Engineer: A leucine sits on a loop at this site, with several aspartates nearby. It belongs to our target, a PEP-CTERM protein-sorting domain-containing protein from Methylococcaceae.

The target sequence is: MIKKSVLAAALLSAICTQAEAITITADGAWHAFDVDPSVSSSGYAEWIDLNNDTLSFDFSLSGSAILKVVDAGFAGDRFAVFNGVGSLLLGPTSSPVNNYPVNVGTDFNAAFADTNYSRGEFLLGPGNYQIFGYLLESALDDSNSAIDATVGAISLTAVPLPAAAGLYAAGAGLLGLVSRRRKSTR

The starting minibinder, 92 residues long, is: SEERERGKAAIRASDDREDYLELIEEIAEYRARGSRRYGSAQNSLERIVRRHIQAAGLDPQSSAFNRRLSASGHDRERQADYLLENVREALA

Predicted structure:
């Protein structure tokens, strides 16, 4: 109850508090965020910048883009990712393989290439976005104590619209492959 | 390198010497006992270094200061040692 109450208060506080907003573009560059409840002014597990201010990533899309989110530093963290526009949960990042003390620091390409690190990929359509997040699961040390401080990143990459013929072929192929070859896994 | 020396100068000019020394000592004590319980101190040290490098107008993700040696596991552990070496040199 206390952790759920703190998470709910953090979500409300992030909506009501002054947040540092970084405007980004769909150029594939990694943009870091941190989590550190011990230095955050709110004491919550929200994404913060290096000045300890609550952090969001703001952008507008005229077409489709892929938002990537990756855990870095020590493996074992997992994030909940939100779009503040419409108060929409985009999802949790993937379940991590707890691999402490392996540490990639801020090498976000290495983190994303290594499936031990939690990640998410979210297809976004046209619209306005205010992306922020919270630490959902913490890496554990050798004593099973939470390592609540961590670093992660997001990137945004535009999805080019293929020619109409290519789009039809890709769509038909994807539906056929998913319909025939996909077996529901449970 | 010139970027590396600017990074050390930023750390030296900071008003956080005692925080750096405290974190370095905590990491060293755990490592001396063969414990890997230094994770929170390591993250705090890496973060405060990145903050000061950014404040000096440097890229906080720059490999010049926080060099990655390779993708192998033992080389990743040396990345943390390289950062610690740079911080100790800045404070010396």

How do the two meet?

Analyst: Every structure and outcome here is a prediction, with no measured affinity behind it. That leucine is target L50, and binder R47, R50, R51 and Q54 on helix 3 gather around it, along with P60 from a loop. Binder R47 and R50 also form salt bridges with target D34. Elsewhere, binder R37 pairs with target D141, and binder R68 with target D107.

Engineer: How does the first trial, R47W/R76K in the binder, fare?

Analyst: It ranks far worse than the start. Binder R47 lies against target D34 and L50, and adds hydrogen bonds to N52 and the D49 backbone to its salt bridge. Binder R76, on helix 5, only grazes target V102. The variant cannot be placed reliably, so its contacts are unknown. Tryptophan lacks arginine's charge and most of its hydrogen-bond donors, which is a plausible cause, but the two substitutions are not separated.

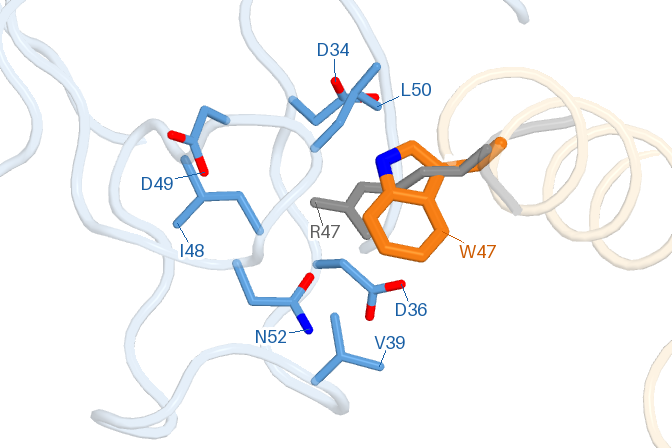
R47W laid onto the earlier pose, with the old side chain gray, the new one orange and target residues, including D34, D49, L50 and N52, blue. In every panel, a dashed line is a polar contact in that particular model; the text goes by what most predictions agree on, which may be fewer bonds.

Engineer: What about R76E alone?

Analyst: It ranks about the same, so the start remains the current lead. In place of arginine's faint contact with target V102, glutamate rests against target F74 and P101. A charged group may gain little from such nonpolar neighbours.

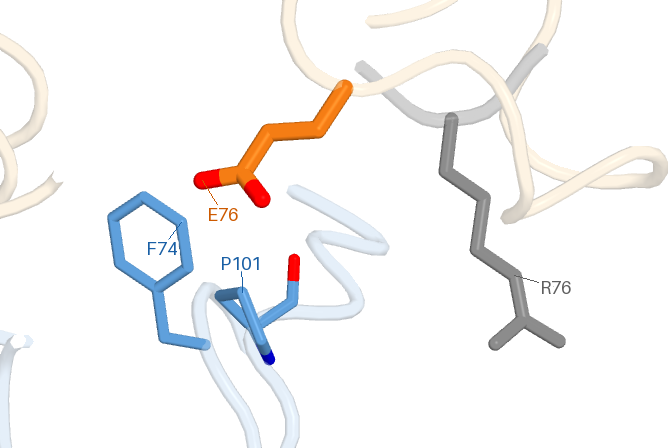
R76E beside target F74 and P101, with the old binder laid onto the new pose.

Engineer: What does Q54I do on helix 3?

Analyst: The design ranks far worse. Glutamine leans on target L50, while the isoleucine variant has no trustworthy placement. A hydrophobic residue might seem a natural partner for leucine, but isoleucine branches right beside the backbone and may fit this helical position poorly.

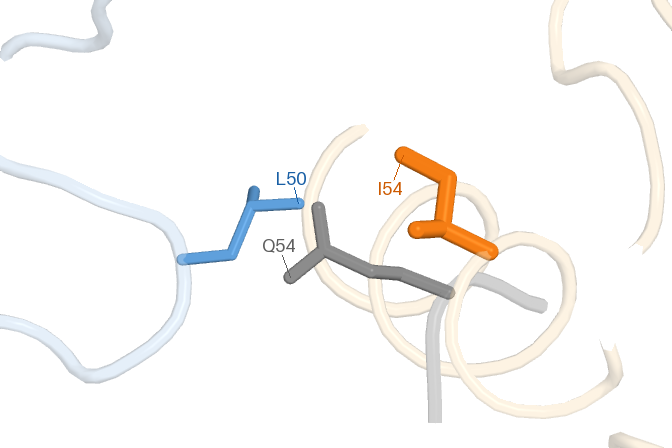
Q54I beside target L50.

Engineer: And R76A, on helix 5?

Analyst: That ranks better and becomes the current lead. Alanine trades arginine's slight touch on target V102 for contact with F74 and P101, and its backbone hydrogen-bonds to that of P101. Nearby, binder H74 gains a backbone-to-backbone hydrogen bond with target N103 and packing against N103 and V104. The small side chain probably lets the two main chains approach more closely than arginine or glutamate allows.

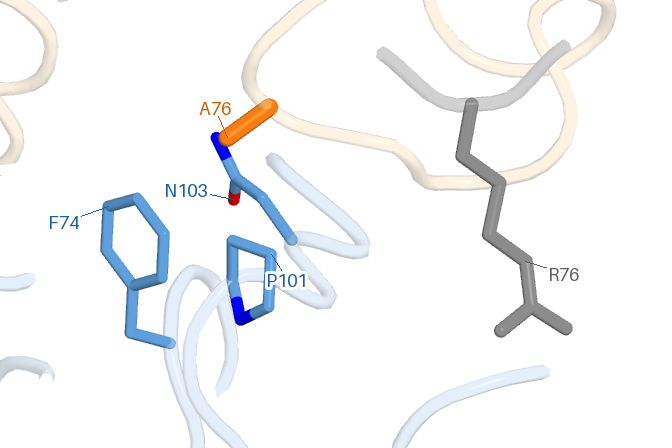
R76A with target F74, P101 and N103, with the old binder laid onto the new pose.

Engineer: How does S44R compare with that design?

Analyst: It ranks better and is carried forward. Serine, on helix 3, hardly reaches target D36 and A149. Arginine lies along A149 and forms salt bridges with target D36 and D148, while binder S40 gains a hydrogen bond to D148. A long, positive side chain seems well matched to this acidic patch.

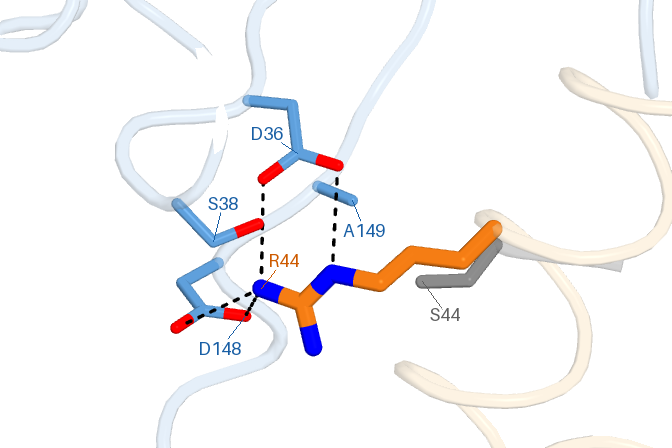
S44R among target D36, S38, D148 and A149.

Engineer: What happens with R36K/E46P?

Analyst: The pair ranks worse than the current lead. Binder R36, in a loop, makes a backbone hydrogen bond to target Y100, rests on P101 and pairs with D142. Lysine only brushes target Y100, D141 and D142. On helix 3, binder E46 hydrogen-bonds to target N103, whereas proline has no lasting contact. Binder N43 picks up a bond to N103, but binder G39 loses its bond to Y100, and binder R37 its packing against target S143. Lysine's shorter reach or proline's disturbance of the helix could each be responsible.

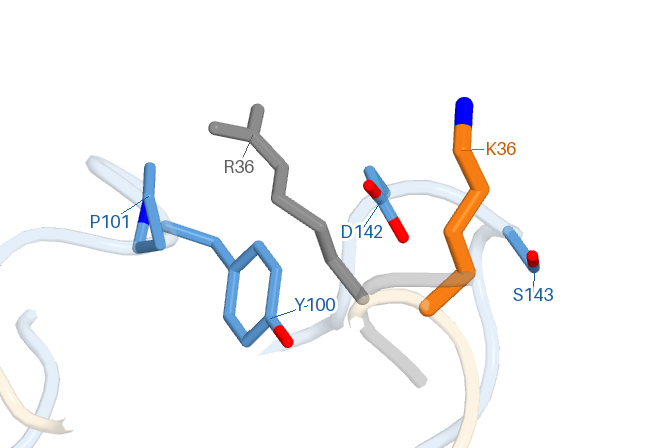
R36K with target Y100, P101, D142 and S143.

Engineer: Where does S70K, on helix 4, land?

Analyst: About level with the current lead, and it is not kept. Serine skims target D107, and lysine settles against it. No salt bridge appears despite the opposite charges, which may be why the added contact counts for little.

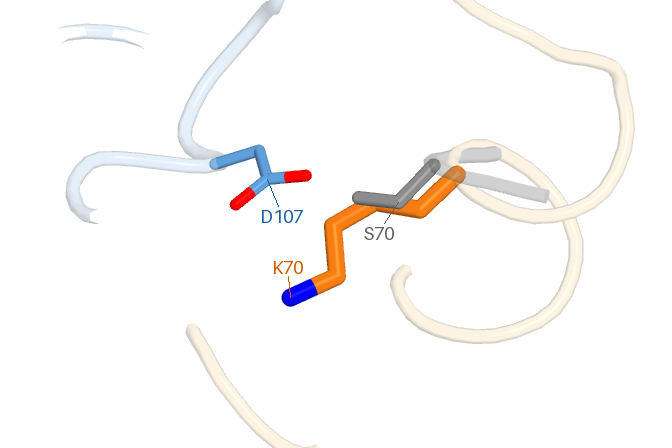
S70K beside target D107, with the old binder laid onto the new pose.

Engineer: What about N43M, on helix 3?

Analyst: This substitution ranks better and joins the current lead. Asparagine touches target F74 and A149 and hydrogen-bonds to the A149 backbone. Methionine gives up that bond, keeps both neighbours and also reaches target G73 and T150. A flexible nonpolar chain apparently suits the surface around the phenylalanine better than an amide does.

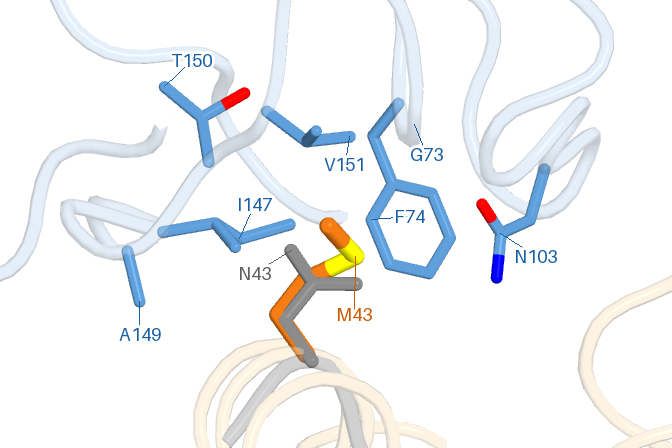
N43M among target residues including G73, F74, A149 and T150.

Engineer: And R44G?

Analyst: It ranks worse, so arginine stays. In the current lead, binder R44 lies against target D36 and A149, forms salt bridges with D36 and D148, and hydrogen-bonds to S38. Glycine holds none of these contacts. Their loss is the likely cause, and glycine may also loosen helix 3.

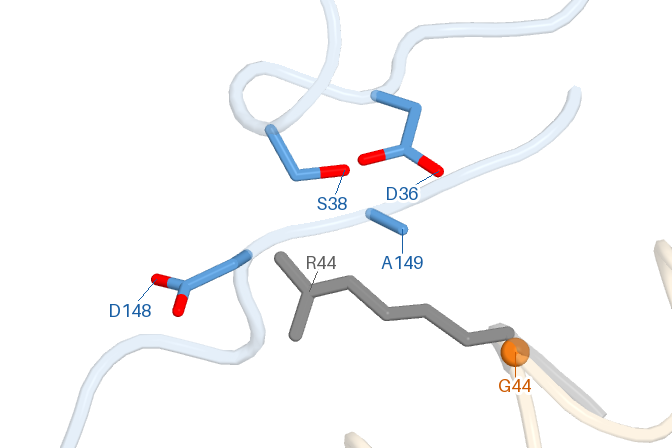
R44G with target D36, S38, D148 and A149.

Engineer: How does the trial with R47Y/H74M turn out?

Analyst: That variant ranks far worse, with no dependable pose to inspect. It replaces the arginine that engages target D34, D49, L50 and N52, and the loop histidine that contacts target N103 and V104 and hydrogen-bonds to D107. Either loss could matter. Both variants with an aromatic residue at binder position 47 fare badly, which suggests a need for arginine there, though each carries a second substitution.

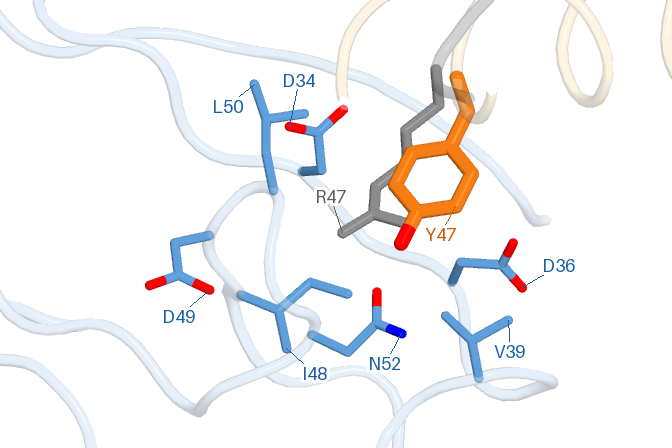
R47Y laid onto the earlier pose, near target D34, D49, L50 and N52.

Engineer: What does Y38R do, in the loop before helix 3?

Analyst: It ranks worse and is dropped. Tyrosine scarcely meets target Y100, and arginine makes a hydrogen bond to it. However, binder R36 loses its backbone bond to Y100, its packing against target P101 and its salt bridge with D142. The new bond seems to come at the cost of a neighbour's more useful arrangement.

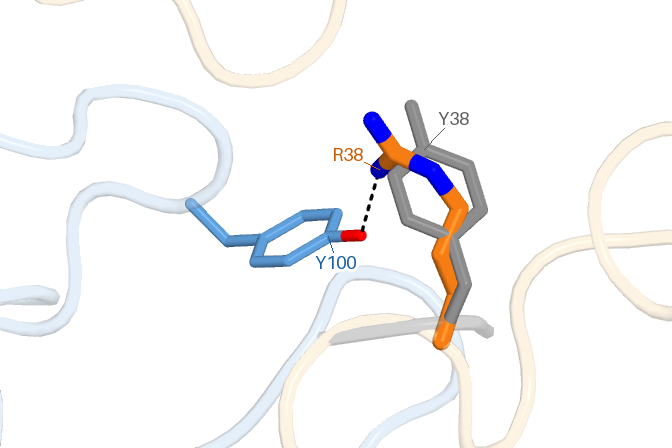
Y38R beside target Y100.

Engineer: And N66A, on helix 4?

Analyst: The design ranks better and becomes the current lead. Asparagine hydrogen-bonds to target T106, which alanine only just reaches. Meanwhile, binder Q61 gains hydrogen bonds to the backbone of target W30 and A32. The smaller residue may let the binder settle differently, and alanine also favors a helix.

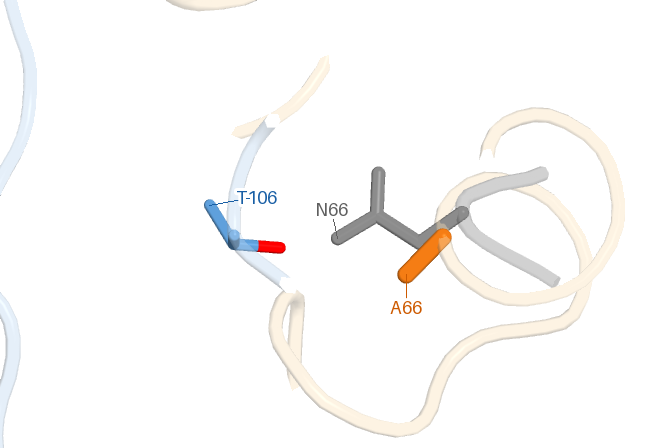
N66A beside target T106.

Engineer: How does G7I/N86L fare?

Analyst: It ranks better, and both substitutions are kept. Binder position 7 is on helix 1 and position 86 on helix 5, and neither has a persistent target contact before or after, so the contacts don't explain the result. The nonpolar side chains might steady the binder's own fold, but neither can be credited alone.

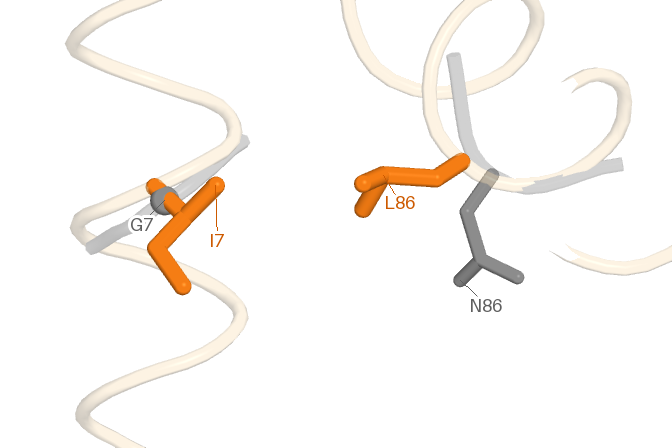
G7I/N86L, with no target residue close enough to be drawn.

Engineer: What about R44M/H74E?

Analyst: That combination ranks worse. Arginine's salt bridge with target D36 disappears, and methionine makes only glancing contact with D36, S38 and A149. Glutamate keeps none of histidine's contacts with target N103, V104 and D107. Binder R50 gains packing against target V151, and binder P60 against target L50, but binder Q61 loses its bond to target A32. Removing a positive charge and adding a negative one probably both suit this acidic surface poorly, though their shares are unknown.

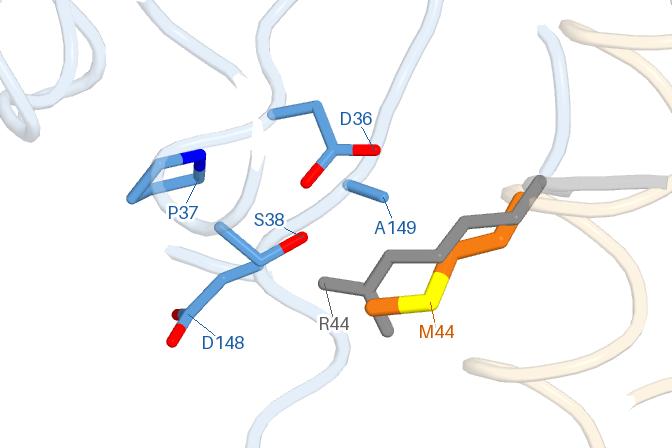
R44M with target D36, P37, S38, D148 and A149.

Engineer: And Q54L?

Analyst: Its rank is essentially unchanged, so glutamine stays. Leucine rests on target L50 just as glutamine does. Since leucine is tolerated, the earlier isoleucine result more likely reflects shape than the loss of a polar group.

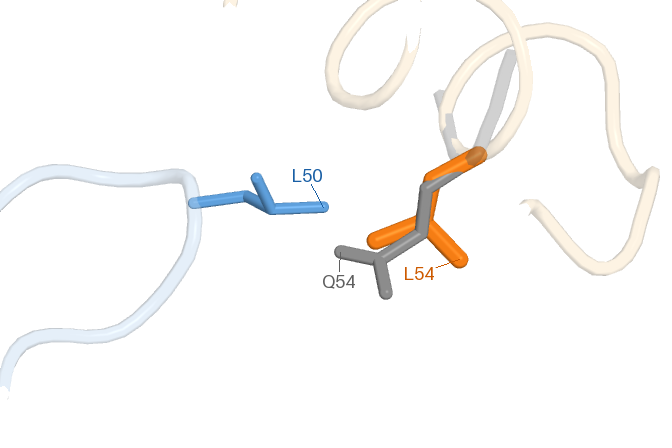
Q54L beside target L50.

Engineer: Which design comes out best overall?

Analyst: The one carrying G7I/N43M/S44R/N66A/R76A/N86L. It ranks far better than the start, and its interface is predicted with confidence.

Its sequence is: SEERERIKAAIRASDDREDYLELIEEIAEYRARGSRRYGSAQMRLERIVRRHIQAAGLDPQSSAFARRLSASGHDAERQADYLLELVREALA

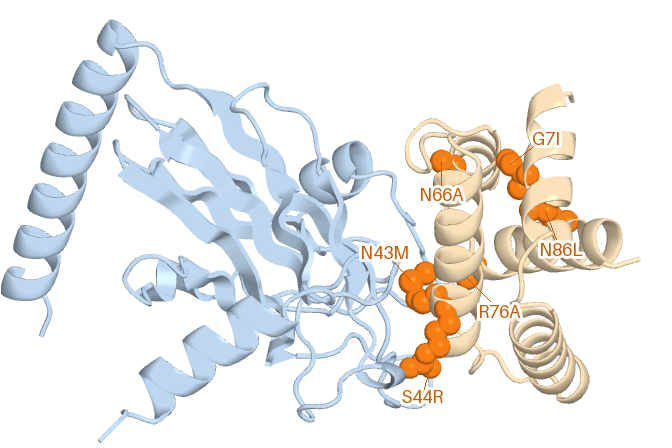
The whole final complex, with the target pale blue, the binder pale orange and the side chains that differ from the start as orange spheres.

Engineer: So what does this target want from a binder?

Analyst: The predictions favor arginines facing its aspartates: binder R44 at target D36, binder R47 and R50 at D34, and binder R36 and R37 at D142 and D141. Of these, only position 44 is tested by single substitutions. They also favor a flexible nonpolar side chain at binder position 43, against target F74 and A149, and alanine at binder positions 66 and 76, where a small residue coincides with new hydrogen bonds to the target's backbone. Binder H74 lies along the target loop from N103 to D107, and either glutamine or leucine serves at binder position 54, beside target L50. Away from the interface, binder I7 and L86 are favored as a pair.

In the binder, the predictions disfavor glycine at 44, isoleucine at 54 and arginine at 38. With less certainty, because they come in paired substitutions, they also argue against aromatics at 47, lysine at 36, proline at 46, methionine at 44 and replacing H74. An added contact is not enough by itself, especially when a neighbouring residue loses its own.